# Reading a nanobody interface on an ArsR family regulator

The surface this nanobody covers combines helices, a proline-bearing loop and a stretch of strand and turn, mixing aromatic rings with charged side chains. It belongs to an ArsR family transcriptional regulator from the Bacteroidota/Chlorobiota group.

Target: MNLRIATEIGKCLSNKIRFQILEWLKEPEKHFPPHETLKHFNDGVCVTYIQEKTGLSQSTISTYLTNMEKCGLLISTRHGKWSYLKRNEATIKAFTEYLT

Starting nanobody: QVQLVESGGGLVQAGGSLRLACIASGRTSSIKMMAWFRQAPGKEREFVAAIEWSSGETYYGESVKGRFTISRDNAKNTVYLQMNRLKPEDTAVYFCAAIVSERASPDYYVAKFFWGQGTQVTVSS

Predicted starting complex, target first:
């Protein structure tokens, strides 16, 4: 973790909805049903479940999730024709340690 | 298009029980999962329970596990939520949801949610 990477993470988190997505993904079982194909949350939450919960346009939320993945906050996994997102705990830990 | 109508909400004392029902109509053959969510004043919508429509497999949120039971009657296109040992913390508007899988491209699917209008459950101490 360096100043440039930490700055990009900070820019990504400057939006309430992007921050809220990280909060929901701390405890996905409180906020989302498991997806019928995966049946568990080990690889995260179905992307379209996250999109539905935000209530934002698909183009807006797709941009948000792409930005969060690119800055390293989220990990994407694909199973068949479904995509799932979870927190990147290593990046989040490195960021918080960098700040403290 | 799927339309959902909830019923069975009301006022109950702590420790009591209620049974919610949700009747689905419209394009119900495309439903993959039915679910209950709830939203208390000033809080975000919370997952309560879900049932896979074809298999009958059930899932529960941690706060309701062991107290609530989801079930279905496929012939009536109806899902039920039996709520036992109710607590004041269970006070919320309860929403039924139907989850439909649609192909968005040759390479991926999306989930669409259809929502009921909600039914109020109030648990007094």
């Amino acid at each position: 973790m360096n100043l440039r990477i930490a700055t990009e993470i900070g820019k990504c988190l400057s939006n309430k909805i992007r921050f809220q997505i990280l909060e929901w993904l701390k405890e996905p079982e409180k906020h989302f049903p498991p997806h019928e194909t995966l049946k568990h949350f080990n690889d995260g939450v179905c992307v379209t479940y996250i999109q539905e919960k935000t209530g934002l346009s698909q183009s807006t939320i797709s941009t948000y999730l792409t930005n969060m993945e690119k800055c390293g906050l989220l990990i994407s996994t694909r199973h068949g024709k479904w995509s799932y997102l979870k927190r990147n705990e290593a990046t989040i830990k490195a960021f918080t340690e960098y700040l403290t | 298009q799927v339309q959902l109508v909830e019923s069975g909400g009301g006022l109950v004392q702590a420790g009591g029980s209620l049974r919610l029902a949700c009747i689905a109509s419209g394009r119900t053959s495309s439903i993959k999962m039915m679910a209950w969510f709830r939203q208390a004043p000033g809080k975000e919508r919370e997952f309560v329970a879900a049932i896979e429509w074809s298999s009958g497999e059930t899932y529960y949120g941690e706060s309701v596990k062991g107290r609530f039971t989801i079930s279905r009657d496929n012939a009536k296109n109806t899902v039920y939520l039996q709520m036992n040992r109710l607590k004041p913390e269970d006070t919320a508007v309860y929403f039924c949801a139907a989850i439909v899988s649609e192909r968005a491209s040759p390479d991926y699917y999306v989930a669409k949610f259809f929502w009921g209008q909600g039914t109020q459950v109030t648990v007094s101490s």

Every structure and every effect on binding here is computed by a predictive model, not measured. Numbering runs sequentially along each chain, without an antibody scheme. Mutations are always in the binder, and each trial is compared with the reference, the best design so far.

## Trial 1

Problem: Is the Phe113 to Ser variant, altered in CDR3, predicted to bind more strongly?

Solution: No, it appears to bind far more weakly. Phe113 rests against the target's Tyr49 and Glu52, whereas the serine variant cannot be placed reliably. A small polar side chain probably leaves that surface uncovered.

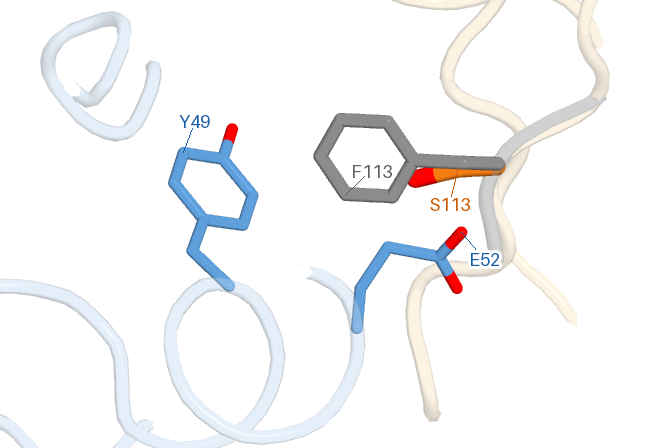
Phe113 to Ser, overlaid on the earlier pose, with the old side chain gray, the new one orange and target Tyr49 and Glu52 blue. These views use one predicted model apiece and draw its polar contacts as dashes; the description keeps to bonds found in a majority of the models.

## Trial 2

Problem: A quick check on Phe113 to Tyr: predicted gain, loss or wash?

Solution: A large loss. The ring survives, yet the model finds no convincing binding arrangement. Together with serine, this suggests that the site beside target Tyr49 prefers a bulky, wholly nonpolar group.

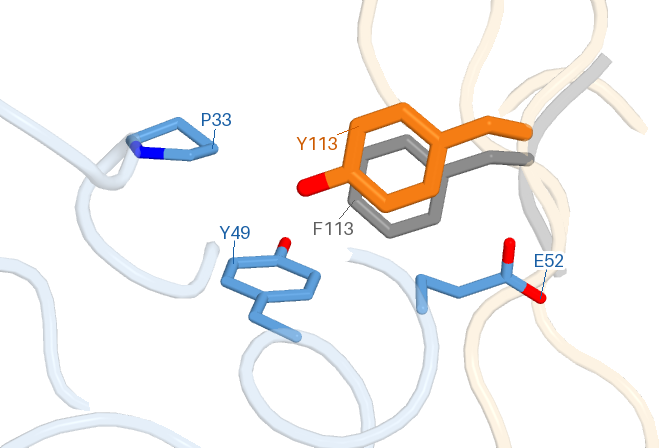
Phe113 to Tyr beside target Pro33, Tyr49 and Glu52.

## Trial 3

Problem: Does pairing Glu52 to Gln in CDR2 with Ile99 to Trp in CDR3 sacrifice predicted binding strength?

Solution: Yes, a great deal. The binder's Glu52 touches target Glu36 and forms a salt bridge with target Lys39, while Ile99 meets target Tyr49. The variant's placement is uncertain. Lost charge pairing or tryptophan's bulk could be responsible.

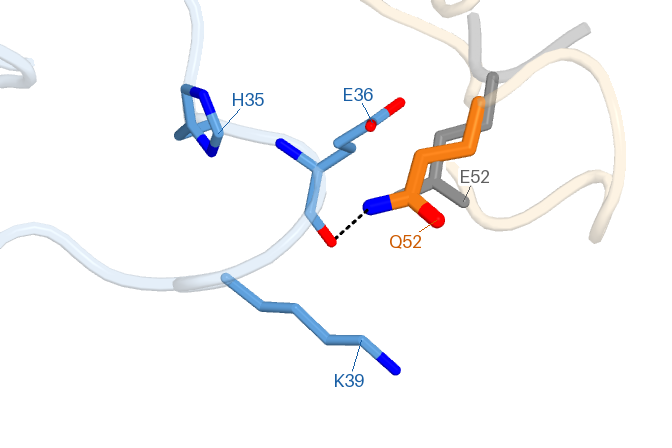
Glu52 to Gln near target His35, Glu36 and Lys39.

## Trial 4

Problem: Claim: Met33 to Glu in CDR1, with Val110 to Ile in CDR3, improves predicted binding. Agree or disagree?

Solution: Disagree; it is much worse. In the reference, Met33 lies against target Glu36 and Val110 against target Thr48. No dependable complex emerges for the variant. Repulsion between glutamates is plausible, though neither mutation is isolated.

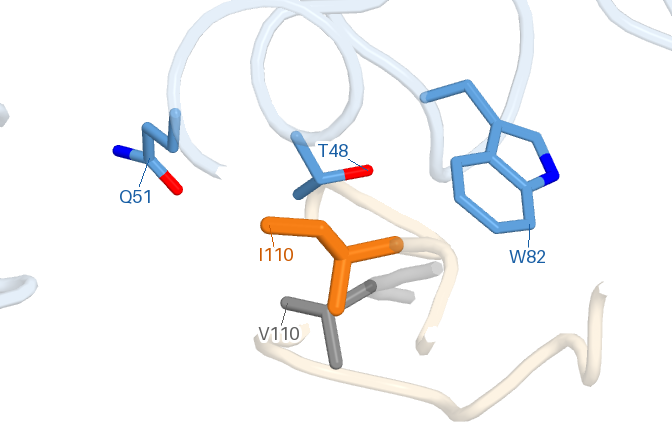
Val110 to Ile, overlaid on the earlier pose, near target Thr48, Gln51 and Trp82.

## Trial 5

Problem: Would I regret ordering Ile99 to Asn with Ser101 to Ala, both in CDR3?

Solution: Probably; predicted binding falls sharply. Ile99 normally touches target Tyr49, and Ser101 target Trp82, but the variant lacks a trustworthy pose. Polar asparagine may suit an aromatic neighbor poorly, and the missing serine hydroxyl could also matter.

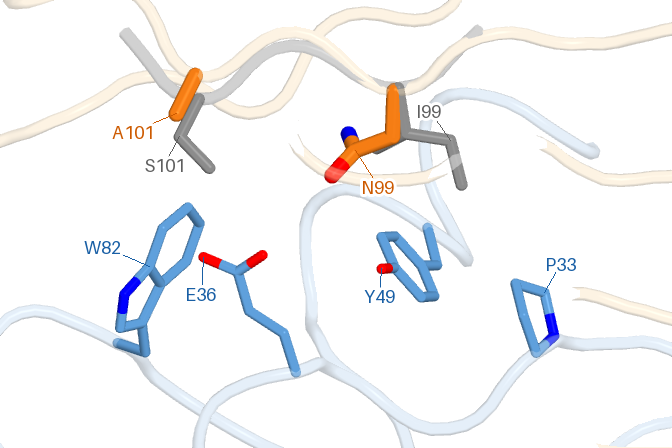
Ile99 to Asn and Ser101 to Ala, overlaid on the earlier pose, near target Pro33, Glu36, Tyr49 and Trp82.

## Trial 6

Problem: Is Ile99 to Leu expected to bind more tightly or more loosely than the reference?

Solution: Far more loosely, with no clear position on the target. Leucine matches isoleucine in size and hydrophobicity but branches farther from the backbone. The fit near target Tyr49, or the CDR3 conformation, may therefore depend on exact shape.

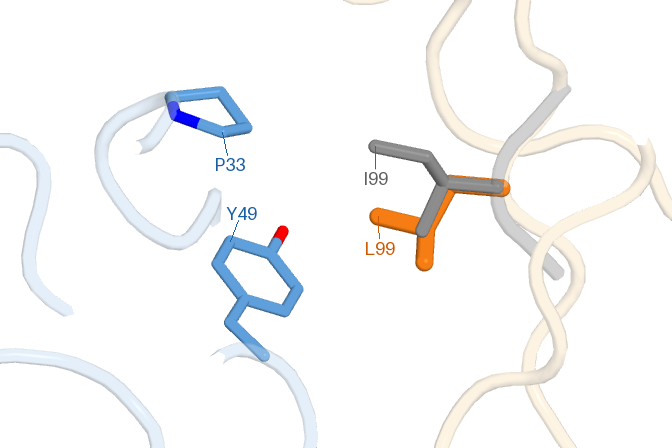
Ile99 to Leu, overlaid on the earlier pose, beside target Pro33 and Tyr49.

## Trial 7

Problem: Is the variant combining Ile99 to Pro and Val110 to Ala predicted to bind more strongly?

Solution: No, much more weakly, and its placement is unresolved. Both mutations trim nonpolar side chains that meet the target's Tyr49 and Thr48, respectively. Proline also restricts the backbone, so lost packing and loop distortion are both possible.

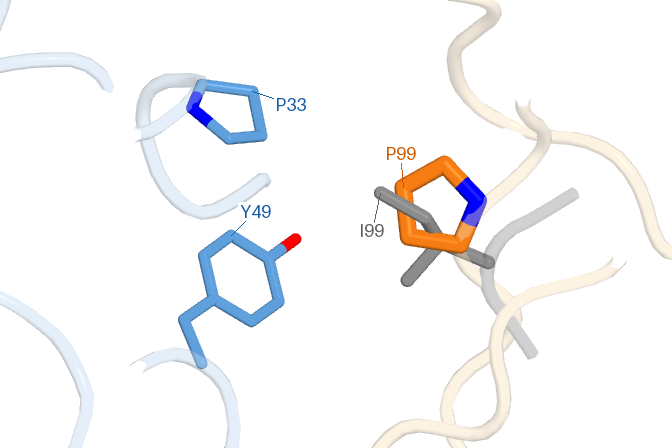
Ile99 to Pro beside target Pro33 and Tyr49.

## Trial 8

Problem: Take Ser101 to His with Tyr109 to Asp, both in CDR3: predicted gain, loss or wash?

Solution: A gain, and this pair becomes the reference. His101 keeps serine's contact with target Trp82 and also reaches target Glu36. Like tyrosine, Asp109 touches target Lys81 and Trp82 and hydrogen-bonds to Lys81, backbone to backbone. Elsewhere, binder Phe47 gains contact with target Pro34, and Phe113 with target Pro33. Histidine's reach or aspartate's charge near a lysine may help, but the credit cannot be divided.

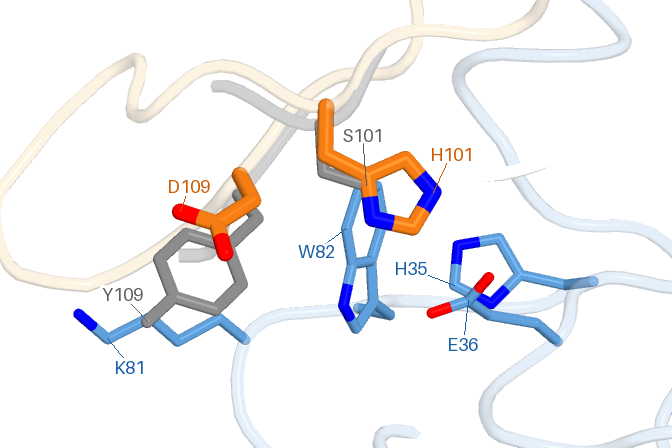
Tyr109 to Asp and Ser101 to His near target His35, Glu36, Lys81 and Trp82.

## Trial 9

Problem: Does Glu52 to Ile in CDR2 sacrifice predicted binding strength?

Solution: No, strength improves, and the mutation is carried forward. The binder's glutamate pairs with target Lys39 but also sits near the negative target Glu36. Isoleucine nestles against both. Relieving repulsion while adding nonpolar contact seems to outweigh the lost salt bridge. Glutamine also removes the charge in trial 3, but comes with Ile99 to Trp, which may mask any benefit.

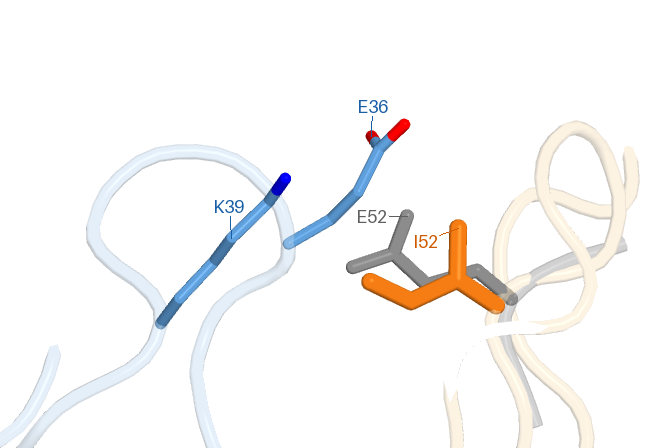
Glu52 to Ile beside target Glu36 and Lys39.

## Trial 10

Problem: Claim: Val110 to Ile alone makes a better predicted binder. Agree or disagree?

Solution: Disagree; it is about equal, so valine stays. Either side chain touches target Thr48, and the extra carbon adds no new partner. This points toward Met33 to Glu as the trouble in trial 4, although the reference has since changed.

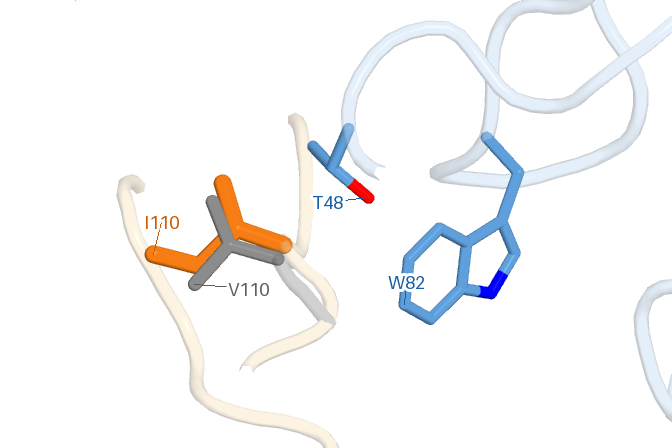
Val110 to Ile near target Thr48 and Trp82.

## Trial 11

Problem: Would I regret ordering Asp107 to Asn with Val110 to Ile, both in CDR3?

Solution: Not really; predicted binding is essentially unchanged, and the reference stands. Ile110 again meets target Thr48. Asn107 preserves aspartate's hydrogen bond to target Arg78, which uses the binder's backbone, so the negative charge appears dispensable.

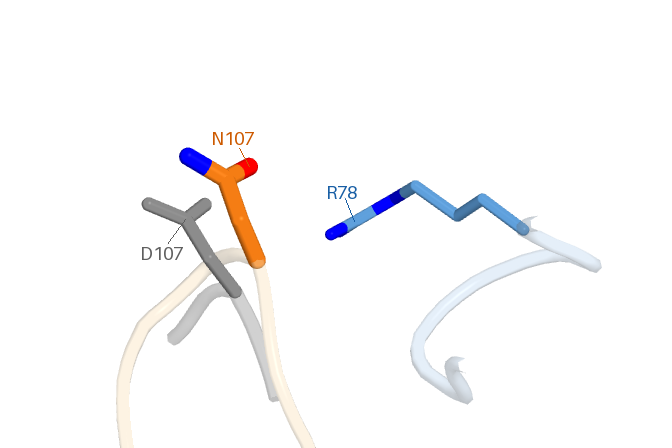
Asp107 to Asn beside target Arg78.

## Trial 12

Problem: With Ile99 to Met and Phe113 to His, is binding expected to be tighter or looser?

Solution: Much looser. In the current reference both positions touch target Pro33, and Phe113 also covers target Tyr49 and Glu52. The variant cannot be positioned with confidence. A flexible chain and a polar ring may each fit poorly in this nonpolar cluster.

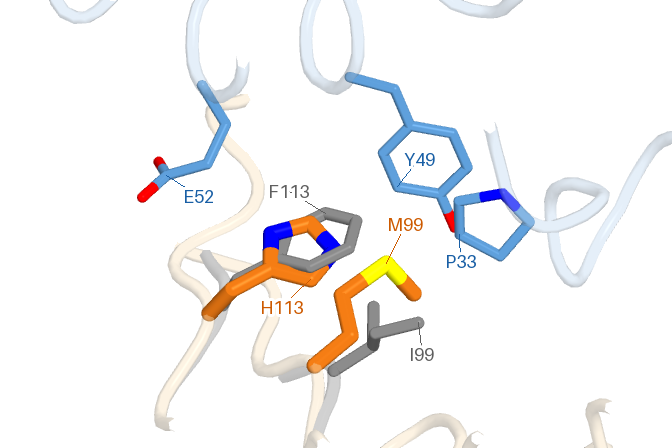
Phe113 to His and Ile99 to Met near target Pro33, Tyr49 and Glu52.

## Trial 13

Problem: Is the Met33 to Gln variant, altered in CDR1, predicted to bind more strongly?

Solution: No, more weakly. Methionine lies against target Pro34 and Glu36; glutamine instead hydrogen-bonds to the target's Pro34 backbone and Tyr49. Binder Ile99 shifts its contact to Tyr49, while Phe47, Ile99 and Phe113 each lose contact with a target proline. The new bonds apparently fail to repay the lost packing.

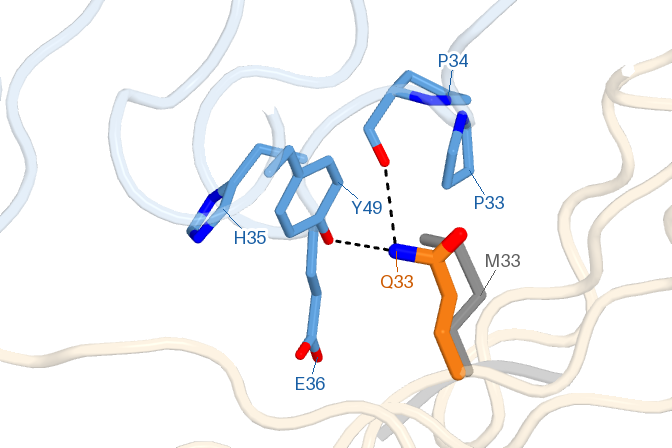
Met33 to Gln among target Pro33, Pro34, His35, Glu36 and Tyr49.

## Trial 14

Problem: Consider Tyr59 to Arg in CDR2 with Phe113 to Tyr: predicted gain, loss or wash?

Solution: A large loss. Arg59 retains contact with target Pro34 and adds a hydrogen bond to the target's Lys39 backbone. Tyr113 keeps phenylalanine's partners, and binder Ala50 and Glu57 gain packing. These contacts do not explain the decline, but trial 2 makes Tyr113 a suspect.

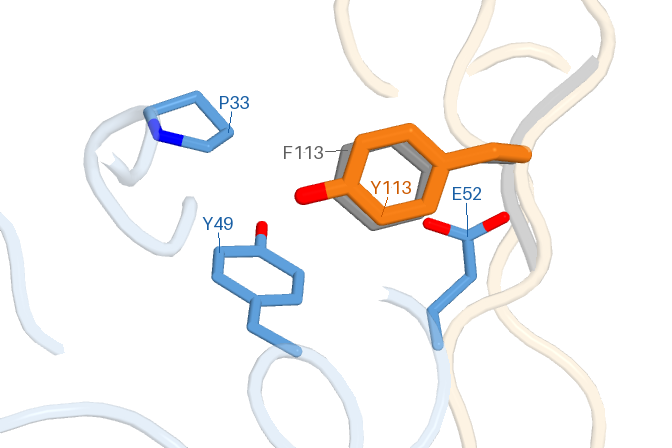
Phe113 to Tyr beside target Pro33, Tyr49 and Glu52.

## Trial 15

Problem: Does combining Asp107 to Gly and Asp109 to Asn in CDR3 sacrifice predicted binding strength?

Solution: Yes, heavily. Gly107 loses the bond to target Arg78, and Asn109 leaves target Lys81 and Trp82, merely grazing target Lys26. Binder Pro106 also loses its hydrogen bond to Lys81. Glycine's flexibility or the missing charges may dislodge the loop.

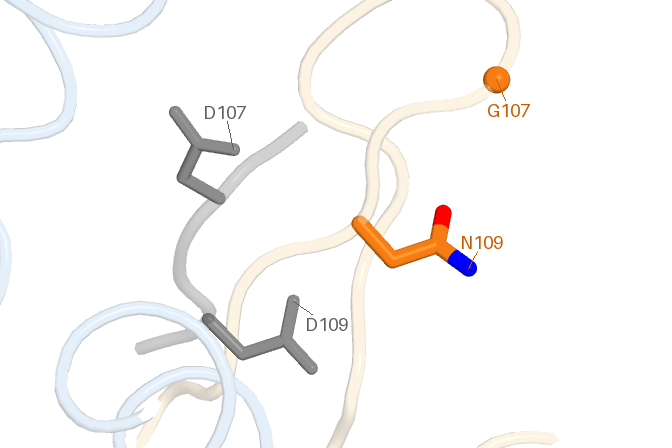
Asp109 to Asn and Asp107 to Gly, with the earlier binder overlaid on the new pose.

## Trial 16

Problem: Claim: Met33 to His with Asp109 to Tyr improves predicted binding. Agree or disagree?

Solution: Disagree; it is far worse. His33 keeps target Glu36 but loses target Pro34, and binder Ile99 and Phe113 lose target Pro33. Tyr109 preserves aspartate's contacts, and framework Arg45 gains a backbone hydrogen bond to target Lys53. Weakened proline packing echoes trial 13, though restoring tyrosine may contribute too.

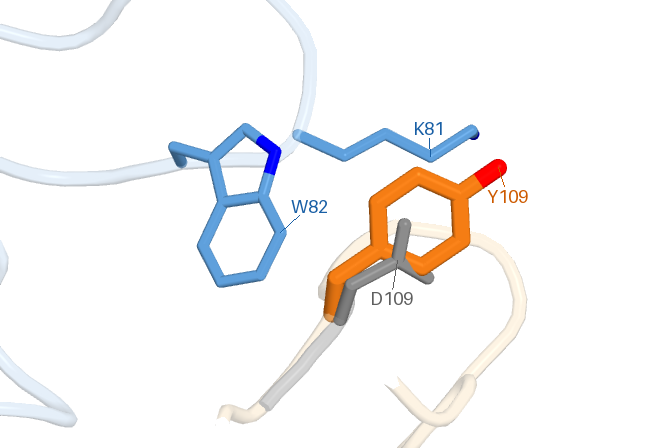
Asp109 to Tyr beside target Lys81 and Trp82.

## Trial 17

Problem: Would I regret ordering Pro106 to Tyr with Tyr108 to Trp, both in CDR3?

Solution: Not really; predicted binding stays about level, and the reference is retained. Tyr106 only brushes target Lys81, giving up proline's backbone hydrogen bond. Trp108 settles against target Arg78 and Ser83, whereas tyrosine only skims Arg78 and Lys81. The effects may cancel.

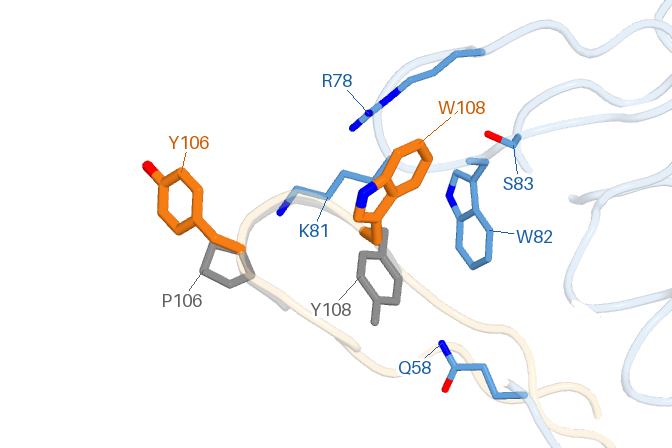
Tyr108 to Trp and Pro106 to Tyr near target Arg78, Lys81, Trp82 and Ser83.

## What this target wants from a binder

The best design comes from trial 9 and carries Glu52 to Ile, Ser101 to His and Tyr109 to Asp. It is predicted to bind far better than the start, with moderate confidence in the modelled interface.

Final nanobody: QVQLVESGGGLVQAGGSLRLACIASGRTSSIKMMAWFRQAPGKEREFVAAIIWSSGETYYGESVKGRFTISRDNAKNTVYLQMNRLKPEDTAVYFCAAIVHERASPDYDVAKFFWGQGTQVTVSS

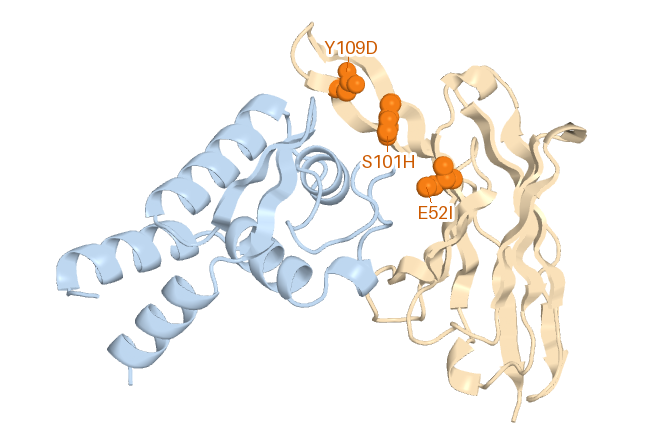
The final complex, with the target pale blue, the binder pale orange and side chains that differ from the start as orange spheres.

The predictions favor nonpolar cover over the target's Pro33, Pro34 and Tyr49. Binder Met33, Ile99 and Phe113 supply it, alongside Tyr59 and the unvaried framework residues Phe37 and Phe47. Beside target Glu36 and Lys39, they favor isoleucine over glutamate at binder position 52, while binder Glu57 maintains a salt bridge to Lys39.

Around target Lys81 and Trp82, the predictions favor His101 and Asp109 together, in a CDR3 held by backbone hydrogen bonds to target Thr48, Arg78 and Lys81. The binder tolerates Ile110, Asn107 and the Tyr106 and Trp108 pair without a clear gain.

The predictions argue against polar residues at binder position 33, even conservative replacements of Ile99 or Phe113, and the combination of Gly107 with Asn109.